Researcher: An isoleucine on a helix lies at the heart of this site, with three binder side chains gathered around it. The target is an Arm DNA-binding domain-containing protein from Ligilactobacillus salivarius, and the binder is a nanobody, numbered sequentially along its chain.

Target: MATFRKYKTKKGMLWRYQILVGTDTVTGKRKYKTKGGFYTKKETKLAADEVEKKINNPNFLDNENITFGEVYERWIANYKLTVKESSFYIIEIQYKSKILPILGNKKINQITTIECQDLINYWYSIPLKNYKVIFNLVTRIFKYAKQLNSSK

Starting binder: QVQLVESGGGLVQAGGSLRLSCAASGRTFDIITMGWFRQAPGKEREFVAAINRVLGTTYYADSVKGRFTISRDNAKNTVYLQMNSLKPEDTAVYYCAADRTAYDLRSGEETPKYWGQGTQVTVSS

Modelled complex:
């Protein structure tokens, strides 16, 4: 259950939430997760609700806040179970050398069509002869993210 | 190897403008992040601005937002920092930095791999 408080900063009045996440079994002290910097109570409650979903369901994916790299990590872990070790290594290297350095820390829902075109143009210009194959690896991650969001 | 060369520093009066340049040479095809840090005497080096060269995404320290603009010219492997409305507290050695990975350098959790030698910017009152 989240609590909400206002506080004063140089930027004016802001909001923070505090969520009970557990109890330390050794000390008996309550453990909390706190985050502030929100401009409205409504915005703060939305953020707190997303945290509570993660606490109650650790497999939940929030497409609004998850990065490309985080989706990749989930995808690659499952992919490893479906292919030979040599094939896995080849694919892992392509992501780590060609894709993740550019896209990995970007929130996946903030990657635009224009940015994807800029990425393709970049690969063409260096050149990366197999850029179409490499871009297909990018689309696998977007497709996986859509599938996870659709399955709940 | 990658080498970074800064230029455009100097002495300017408060309220004035300067444009810094950083040209990258060597093995540059995989440099994704380029940006600027600064260090005033007696202070820790701090983040100023950065750009993802491929996506064009820009990041700024709060202290320079609205006054500084980072831009890129990928054909020249160069980034620019346009510094407007300069204040005496902007006085520092400005360092170009680069990395093969896109970082949110504002957090300070990551240290760029490549660094320039620095260029002095002095803002007089």
């Amino acid at each position: 259950m989240a609590t909400f408080r206002k506080y004063k900063t140089k930027k004016g009045m802001l909001w923070r939430y505090q969520i009970l996440v557990g109890t330390d079994t050794v000390t008996g002290k309550r453990k909390y997760k706190t985050k502030g910097g929100f401009y409205t109570k409504k915005e703060t409650k939305l953020a707190a609700d997303e945290v509570e979903k993660k606490i109650n369901n650790p497999n939940f994916l929030d497409n609004e806040n998850i990065t490309f790299g985080e989706v990749y990590e989930r995808w690659i872990a499952n992919y490893k179970l479906t292919v030979k070790e040599s094939s896995f290594y080849i694919i892992e290297i392509q992501y780590k050398s060609k894709i993740l350095p550019i896209l990995g820390n970007k929130k996946i829902n903030q990657i635009t069509t224009i940015e994807c075109q800029d990425l393709i143009n970049y690969w063409y210009s260096i050149p990366l002869k197999n850029y179409k194959v490499i871009f297909n690896l990018v689309t696998r991650i977007f497709k996986y993210a859509k599938q996870l969001n659709s399955s709940k | 190897q990658v080498q970074l060369v800064e230029s455009g520093g100097g002495l300017v009066q408060a309220g004035g403008s300067l444009r810094l340049s950083c040209a990258a040479s060597g093995r540059t095809f995989d440099i994704i992040t380029m940006g600027w840090f600064r260090q005033a005497p007696g202070k820790e080096r701090e983040f100023v601005a950065a750009i993802n060269r491929v996506l064009g995404t820009t990041y700024y320290a709060d202290s320079v937002k609205g006054r500084f603009t980072i831009s890129r010219d990928n054909a020249k492997n160069t980034v620019y920092l346009q510094m407007n409305s300069l204040k005496p507290e902007d006085t520092a050695v400005y360092y170009c930095a680069a990395d093969r990975t896109a970082y949110d350098l504002r957090s300070g959790e990551e240290t760029p791999k490549y660094w320039g030698q620095g260029t002095q910017v002095t803002v007089s009152s």

Modeller: That is target Ile102, met by binder Ile32 from CDR1 and Val54 and Leu55 from CDR2. Every structure and outcome here is a computed prediction, with no experimental test behind it.

Researcher: Binder Leu55 rests on target Ile102, Leu103 and Glu115, Thr57 hydrogen-bonds to target Lys106, and the backbone of Ala102 in CDR3 bonds to target Pro101 and Asn105. Do arginine in place of Leu55, histidine in place of Thr57 and serine in place of Ala102 compromise recognition?

Modeller: Yes, predicted recognition is badly compromised, and no reliable pose emerges. Arginine may suit leucine's largely hydrophobic seat poorly. The starting design stays the reference, our best so far.

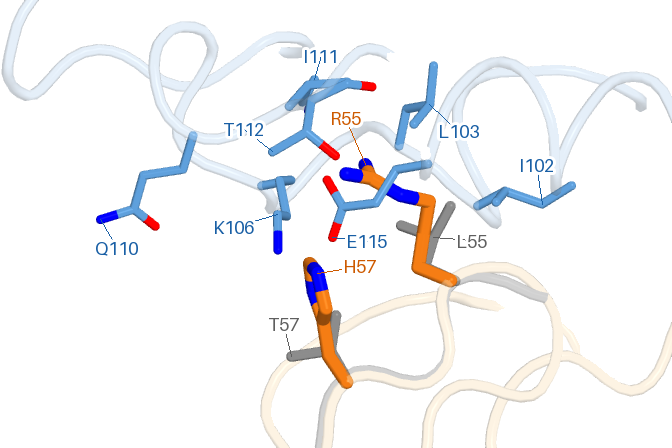
Arg55 and His57 overlaid on the earlier pose near target Ile102, Lys106 and Glu115, with old side chains gray, new ones orange and target residues blue. Here and below, any dashes link polar atoms that lie close in one sampled model; the description keeps to bonds found in a majority of the models.

Researcher: Binder Val54 nestles against target Ile102, Leu119 and Tyr122. Do glutamate in place of Val54, asparagine in place of Leu55 and arginine in place of the backbone-bonding Ala102 cost us anything?

Modeller: Yes, much predicted binding is lost. The binder has no clear placement, plausibly because two hydrophobic contacts turn polar at once.

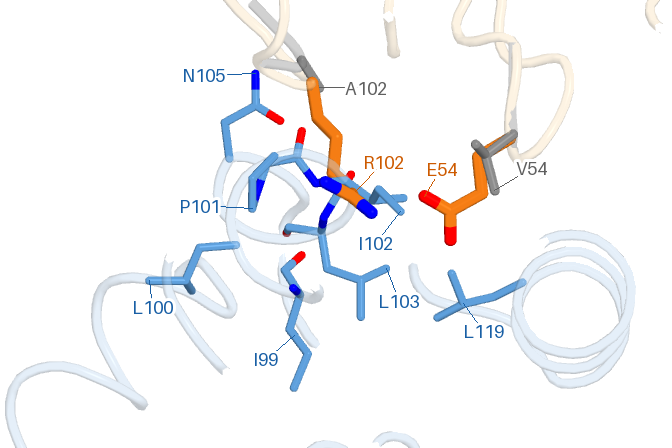
Glu54 and Arg102 overlaid on the earlier pose near target Pro101, Ile102 and Leu119.

Researcher: In CDR3, Arg100 and Thr101 graze target Pro101, while Glu109 has no lasting partner. Do leucine in place of each of the first two and arginine in place of Glu109 do anything at all?

Modeller: Yes, they weaken predicted binding and leave the pose uncertain. Such marginal contacts don't explain the loss.

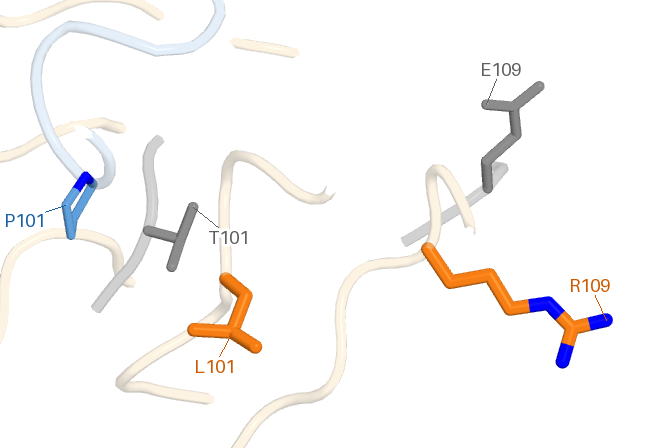
Leu101 and Arg109 with target Pro101.

Researcher: Neither Leu105 nor Ser107 in CDR3 holds the target steadily. I wonder whether glutamate in place of Leu105 and asparagine in place of Ser107 make a weaker binder.

Modeller: Not weaker; predicted to be stronger, in fact. Glu105 forms a salt bridge with target Lys107, while Asn107 stays free. The pose shifts: binder Thr57 hydrogen-bonds to target Glu115, binder Asp104 meets target Asn105, and binder Arg106 pairs with target Glu70. Complementary charges probably help, and both replacements enter the reference.

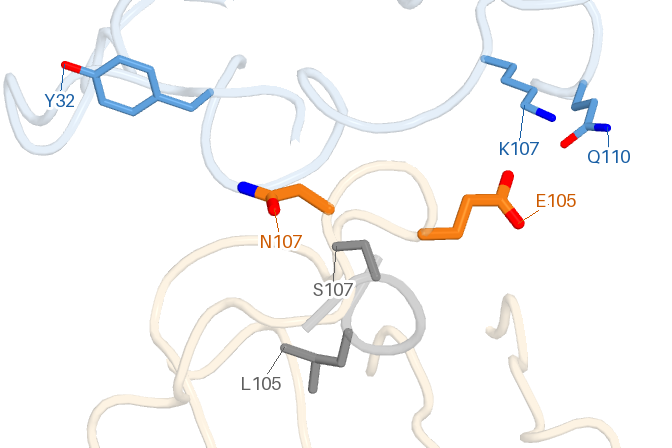
Glu105 and Asn107 near target Tyr32, Lys107 and Gln110, with the old binder overlaid on the new pose.

Researcher: Take aspartate in place of Arg100, threonine in place of Asn107 and alanine in place of Pro112. Of these CDR3 residues, only Arg100 even brushes the target, at Pro101. Is recognition compromised?

Modeller: Yes, severely in the prediction, with no dependable pose. Little direct contact is at stake, so reversing a charge or removing a rigid proline may reshape the loop.

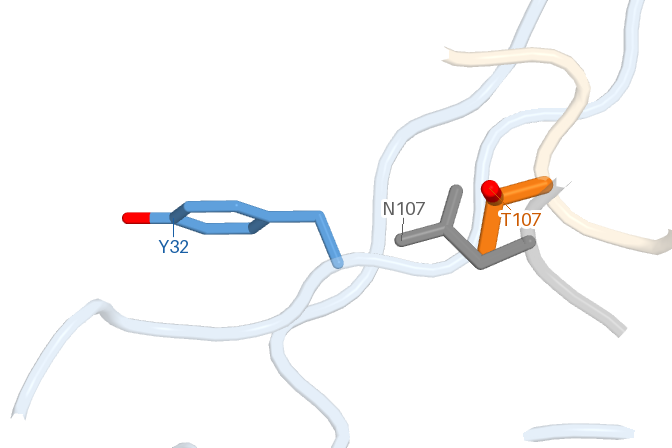
Thr107 overlaid on the earlier pose near target Tyr32.

Researcher: Asp30 in CDR1 skims target Tyr122, and Tyr103 in CDR3 skims target Asn105. Do asparagine in place of Asp30 and tryptophan in place of Tyr103 cost any binding?

Modeller: Yes, the expected loss is large, and the docking becomes unclear. Both replacements are fairly conservative, and the contacts offer no explanation.

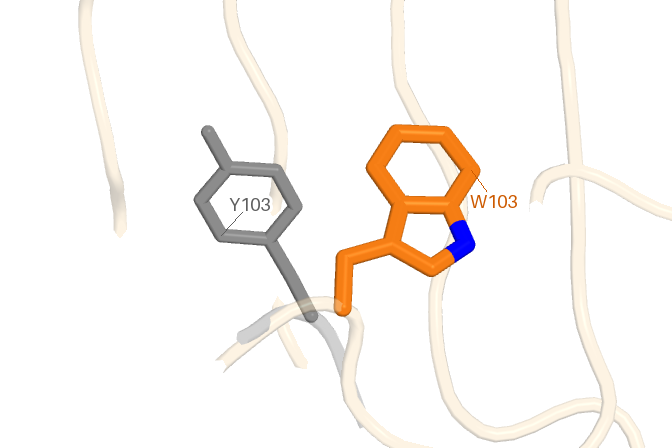
Trp103 overlaid on the earlier pose, with no target residue close enough to draw.

Researcher: What about asparagine in place of Val54, on the hydrophobic patch, and glutamine in place of Glu105, the partner of target Lys107? Any effect on binding?

Modeller: Yes, modelled binding weakens sharply, without a credible pose. Asparagine brings a polar amide to a greasy surface and neutral glutamine cannot form a salt bridge; either could be responsible.

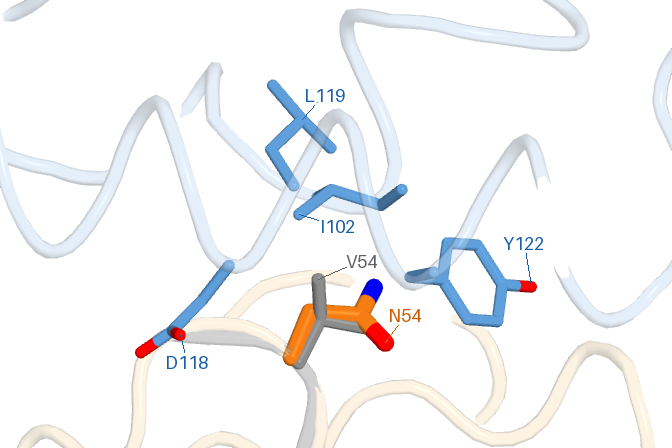
Asn54 overlaid on the earlier pose near target Ile102, Leu119 and Tyr122.

Researcher: Asn52 in CDR2 hydrogen-bonds to the backbone of target Ile102. Is the binder weaker with aspartate in place of Asn52 and glutamate in place of Tyr103, beside target Asn105?

Modeller: Yes, far weaker by prediction, and its position is unresolved. Aspartate lacks asparagine's hydrogen-bond donor, which may matter against backbone, though the second new charge could also contribute.

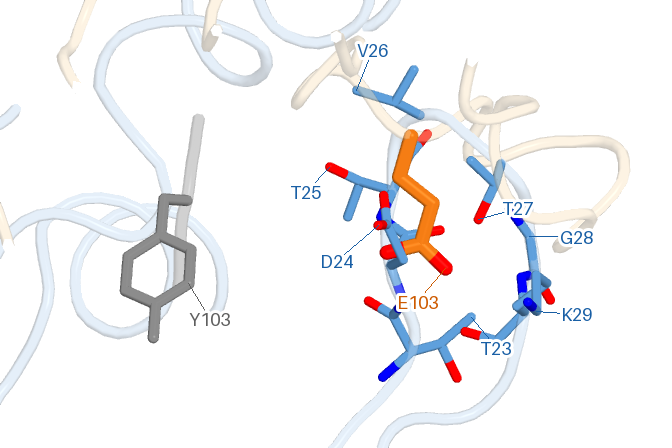
Glu103 overlaid on the earlier pose beside target Thr23 through Lys29.

Researcher: Does leucine in place of Val54, on the hydrophobic patch, with threonine in place of Arg106, the partner of target Glu70, compromise recognition?

Modeller: Yes, computed recognition suffers greatly, and no pose is convincing. Threonine cannot keep the salt bridge, and leucine, though hydrophobic, may be too large for valine's seat.

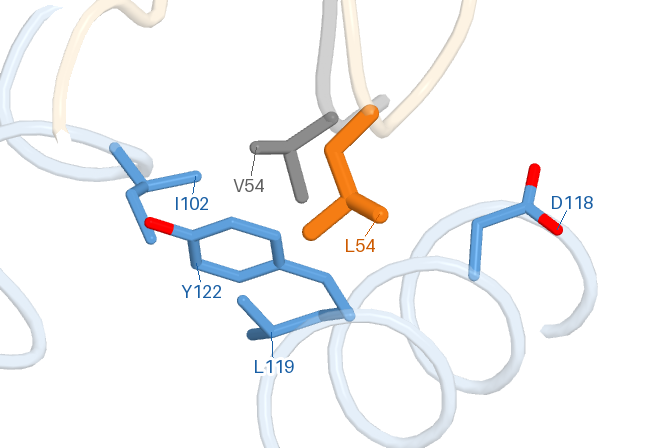
Leu54 overlaid on the earlier pose near target Ile102, Leu119 and Tyr122.

Researcher: Binder Ile32 and Asn52 both engage target Ile102, while Asp30 only just reaches target Tyr122. Is there a cost to tyrosine in place of Asp30, valine in place of Ile32 and serine in place of Asn52?

Modeller: Yes, a heavy one in predicted binding, with no settled pose. Serine may be too short to make asparagine's hydrogen bond, but its effect isn't isolated.

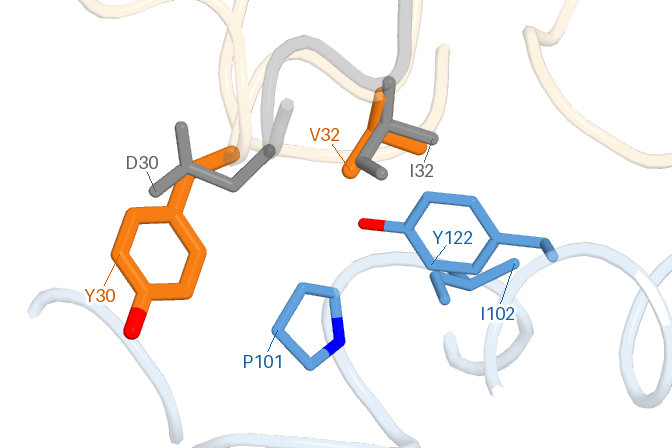
Tyr30 and Val32 overlaid on the earlier pose near target Pro101, Ile102 and Tyr122.

Researcher: At those same CDR1 contacts, do isoleucine in place of Asp30 and tryptophan in place of Ile32 do anything?

Modeller: Yes, they greatly weaken expected binding, and the binder cannot be placed reliably. Tryptophan may crowd target Ile102, or the binder may need Asp30, which is missing from three poor variants.

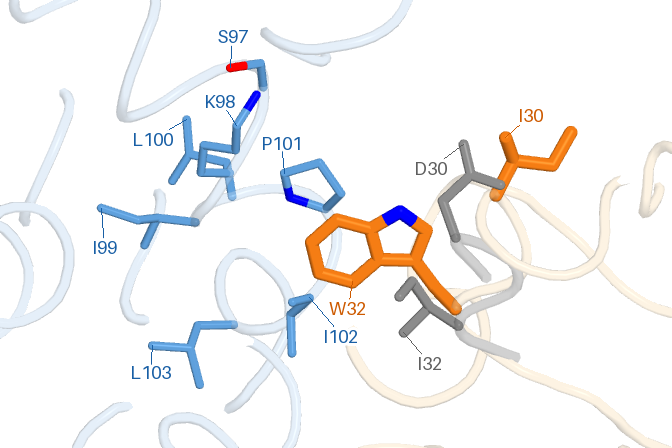
Trp32 and Ile30 overlaid on the earlier pose beside target Ser97 through Leu103.

Researcher: Binder Ala102 touches target Ile102 besides making its backbone bonds; Glu109 and Glu110, also in CDR3, have no stable contacts. Do glycine in place of Ala102, tyrosine in place of Glu109 and phenylalanine in place of Glu110 make a weaker binder?

Modeller: No, a stronger one in the model, and all three join the reference. Gly102 keeps both backbone bonds, and neither aromatic residue finds a steady partner. Binder Glu105 gives up its salt bridge to target Lys107 but gains a backbone bond with target Asn105, which binder Asp104 releases. Binder Leu55 and Glu105 now lean on target Lys106. Glycine's flexibility may let the loop settle differently, though the credit cannot be divided.

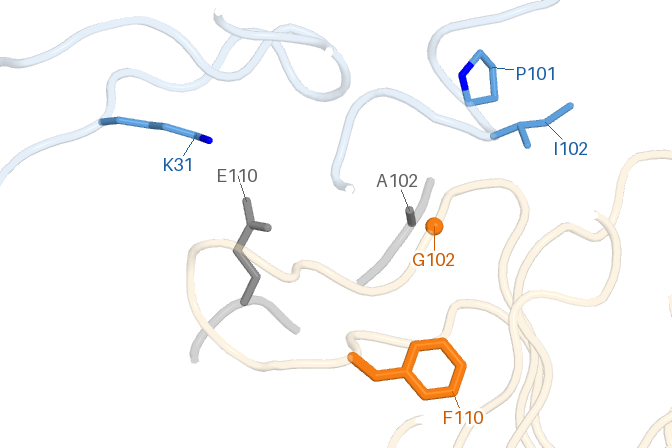
Gly102 and Phe110 with target Lys31, Pro101 and Ile102.

Researcher: Binder Ile32 now lies against target Pro101 and Ile102, and Arg100 still grazes that proline. Do valine in place of Ile32 and aspartate in place of Arg100 compromise recognition?

Modeller: Yes, predicted recognition falls steeply. Both positions keep their contacts, but the pose moves. Binder Phe29 gains target Ile126, while binder Leu55 and Thr57 lose target Lys106, and framework Arg72 loses a salt bridge with target Asp118. Asp100 now appears in two poor variants, so the charge reversal is a suspect.

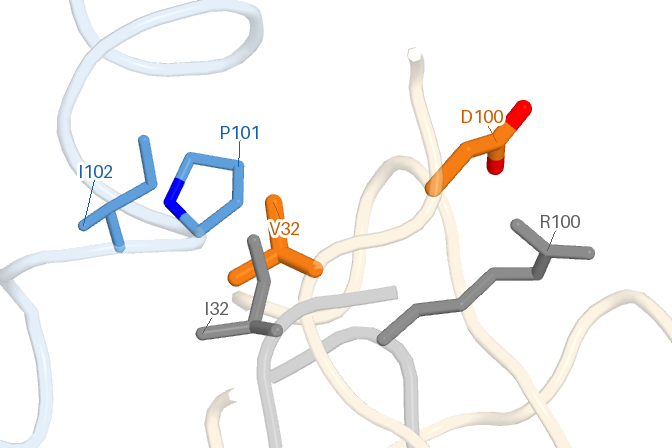
Val32 and Asp100 with target Pro101 and Ile102.

Researcher: In CDR2, do tyrosine in place of Val54, on the hydrophobic patch, and glutamate in place of Tyr59, which lightly meets target Lys106, cost us anything?

Modeller: Yes, a great deal of modelled binding, and no trustworthy pose remains. An aromatic ring may overfill valine's space, though losing Tyr59 could matter too.

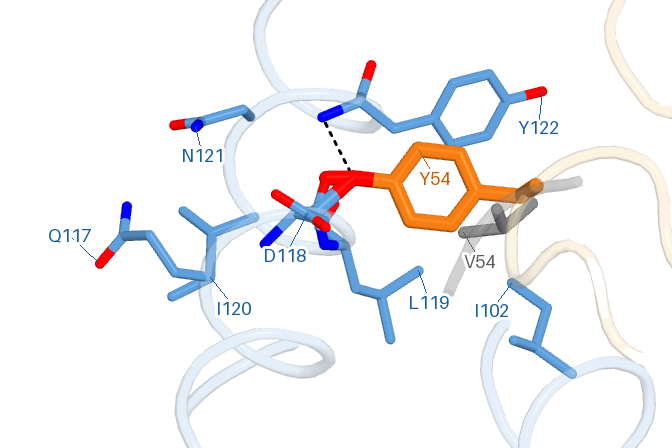
Tyr54 with target Ile102, Asp118, Leu119 and Tyr122.

Researcher: Binder Gly102 bonds to target Pro101 and Asn105. Binder Glu105 runs along target Asn105 to Lys107, with a salt bridge to Lys106, while binder Tyr109 is free. Do alanine in place of Gly102, leucine in place of Glu105 and glutamate in place of Tyr109 affect binding at all?

Modeller: Yes, restoring these starting residues weakens predicted binding greatly. Ala102 holds target Pro101 but loses the bond to target Asn105, which Leu105 scarcely reaches. Binder Phe29 gains target Ile126, but Leu55 loses target Lys106 and Arg72 loses target Asp118. Leucine's inability to pair with lysine is a likely contributor.

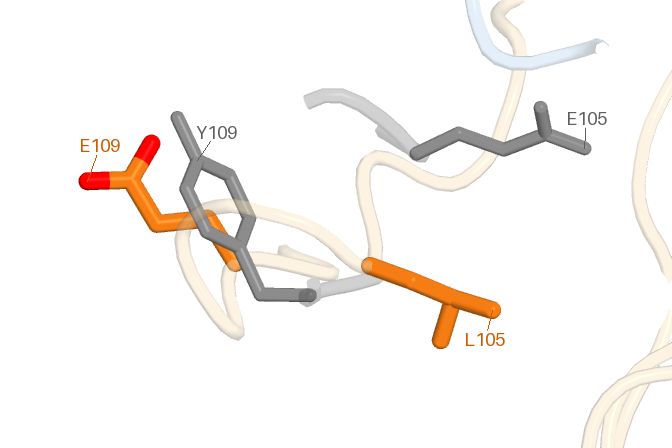
Leu105 and Glu109, with the old binder overlaid on the new pose and no target residue close enough to draw.

Researcher: Consider isoleucine in place of Val54, on the hydrophobic patch, with isoleucine in place of Gly102 and tryptophan in place of Glu105, both bonded to target Asn105. Is that a weaker binder?

Modeller: Yes, predicted to be much weaker, with no well-defined pose. All three add bulk at close contacts and one removes a charge, so crowding and lost pairing are both plausible.

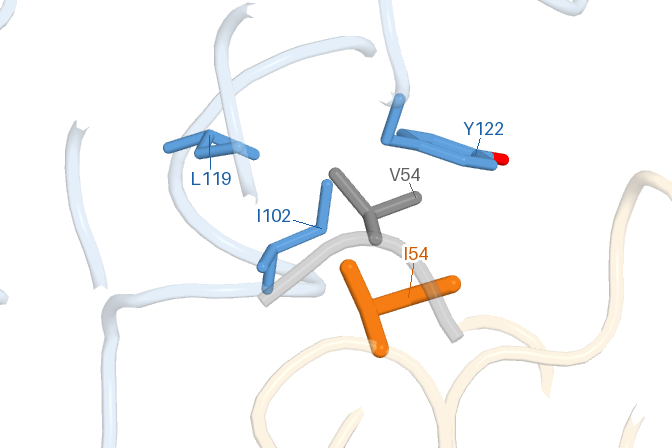
Ile54 with target Ile102, Leu119 and Tyr122.

Researcher: Binder Ile32 contacts target Pro101 and Ile102, whereas Asp99 and Tyr109 in CDR3 have no consistent partner. Do valine in place of Ile32, asparagine in place of Asp99 and aspartate in place of Tyr109 compromise recognition?

Modeller: No, predicted recognition improves, and all three are kept. Val32 touches only target Ile102 and the other two stay free, so contacts don't explain the gain. It does suggest that the earlier losses with Val32 owe more to the accompanying replacements.

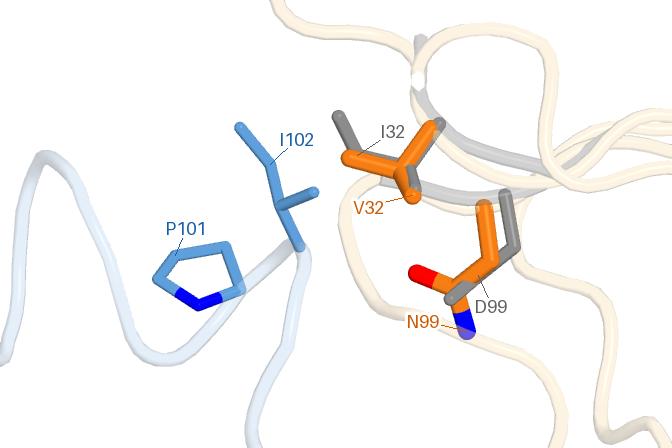
Val32 and Asn99 with target Pro101 and Ile102.

Researcher: Which design is best overall?

Modeller: That one, predicted to be far better than the start, with a confidently modelled interface. It carries Val32, Asn99, Gly102, Glu105, Asn107, Asp109 and Phe110.

Final binder: QVQLVESGGGLVQAGGSLRLSCAASGRTFDIVTMGWFRQAPGKEREFVAAINRVLGTTYYADSVKGRFTISRDNAKNTVYLQMNSLKPEDTAVYYCAANRTGYDERNGDFTPKYWGQGTQVTVSS

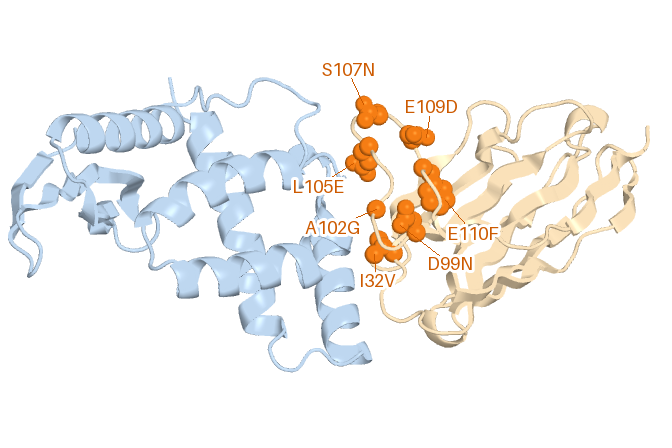
The final complex, with the target pale blue, the binder pale orange and side chains that differ from the start as orange spheres.

Researcher: So what does this target want from a binder?

Modeller: The predictions favor compact aliphatic side chains around target Ile102: binder Val32, Val54 and Leu55. Polar contacts surround that core. Binder Asn52 bonds to the backbone of target Ile102, Thr57 to target Lys106 and Glu115, and the backbone of Phe29 to target Tyr122. In CDR3, they favor a tiny residue at 102, whose backbone meets target Pro101 and Asn105, and glutamate at 105, beside the target's two lysines. Binder Arg72 and Arg106 answer target Asp118 and Glu70 respectively.

Since replacements always come in groups, the cautions are inferences. The predictions favor keeping binder Asp30, Arg100 and Tyr103 despite their faint contacts, and avoiding anything larger or more polar than valine at 54, polar residues at 55, bulk at 32 or 102, and loss of charge at 105 or 106.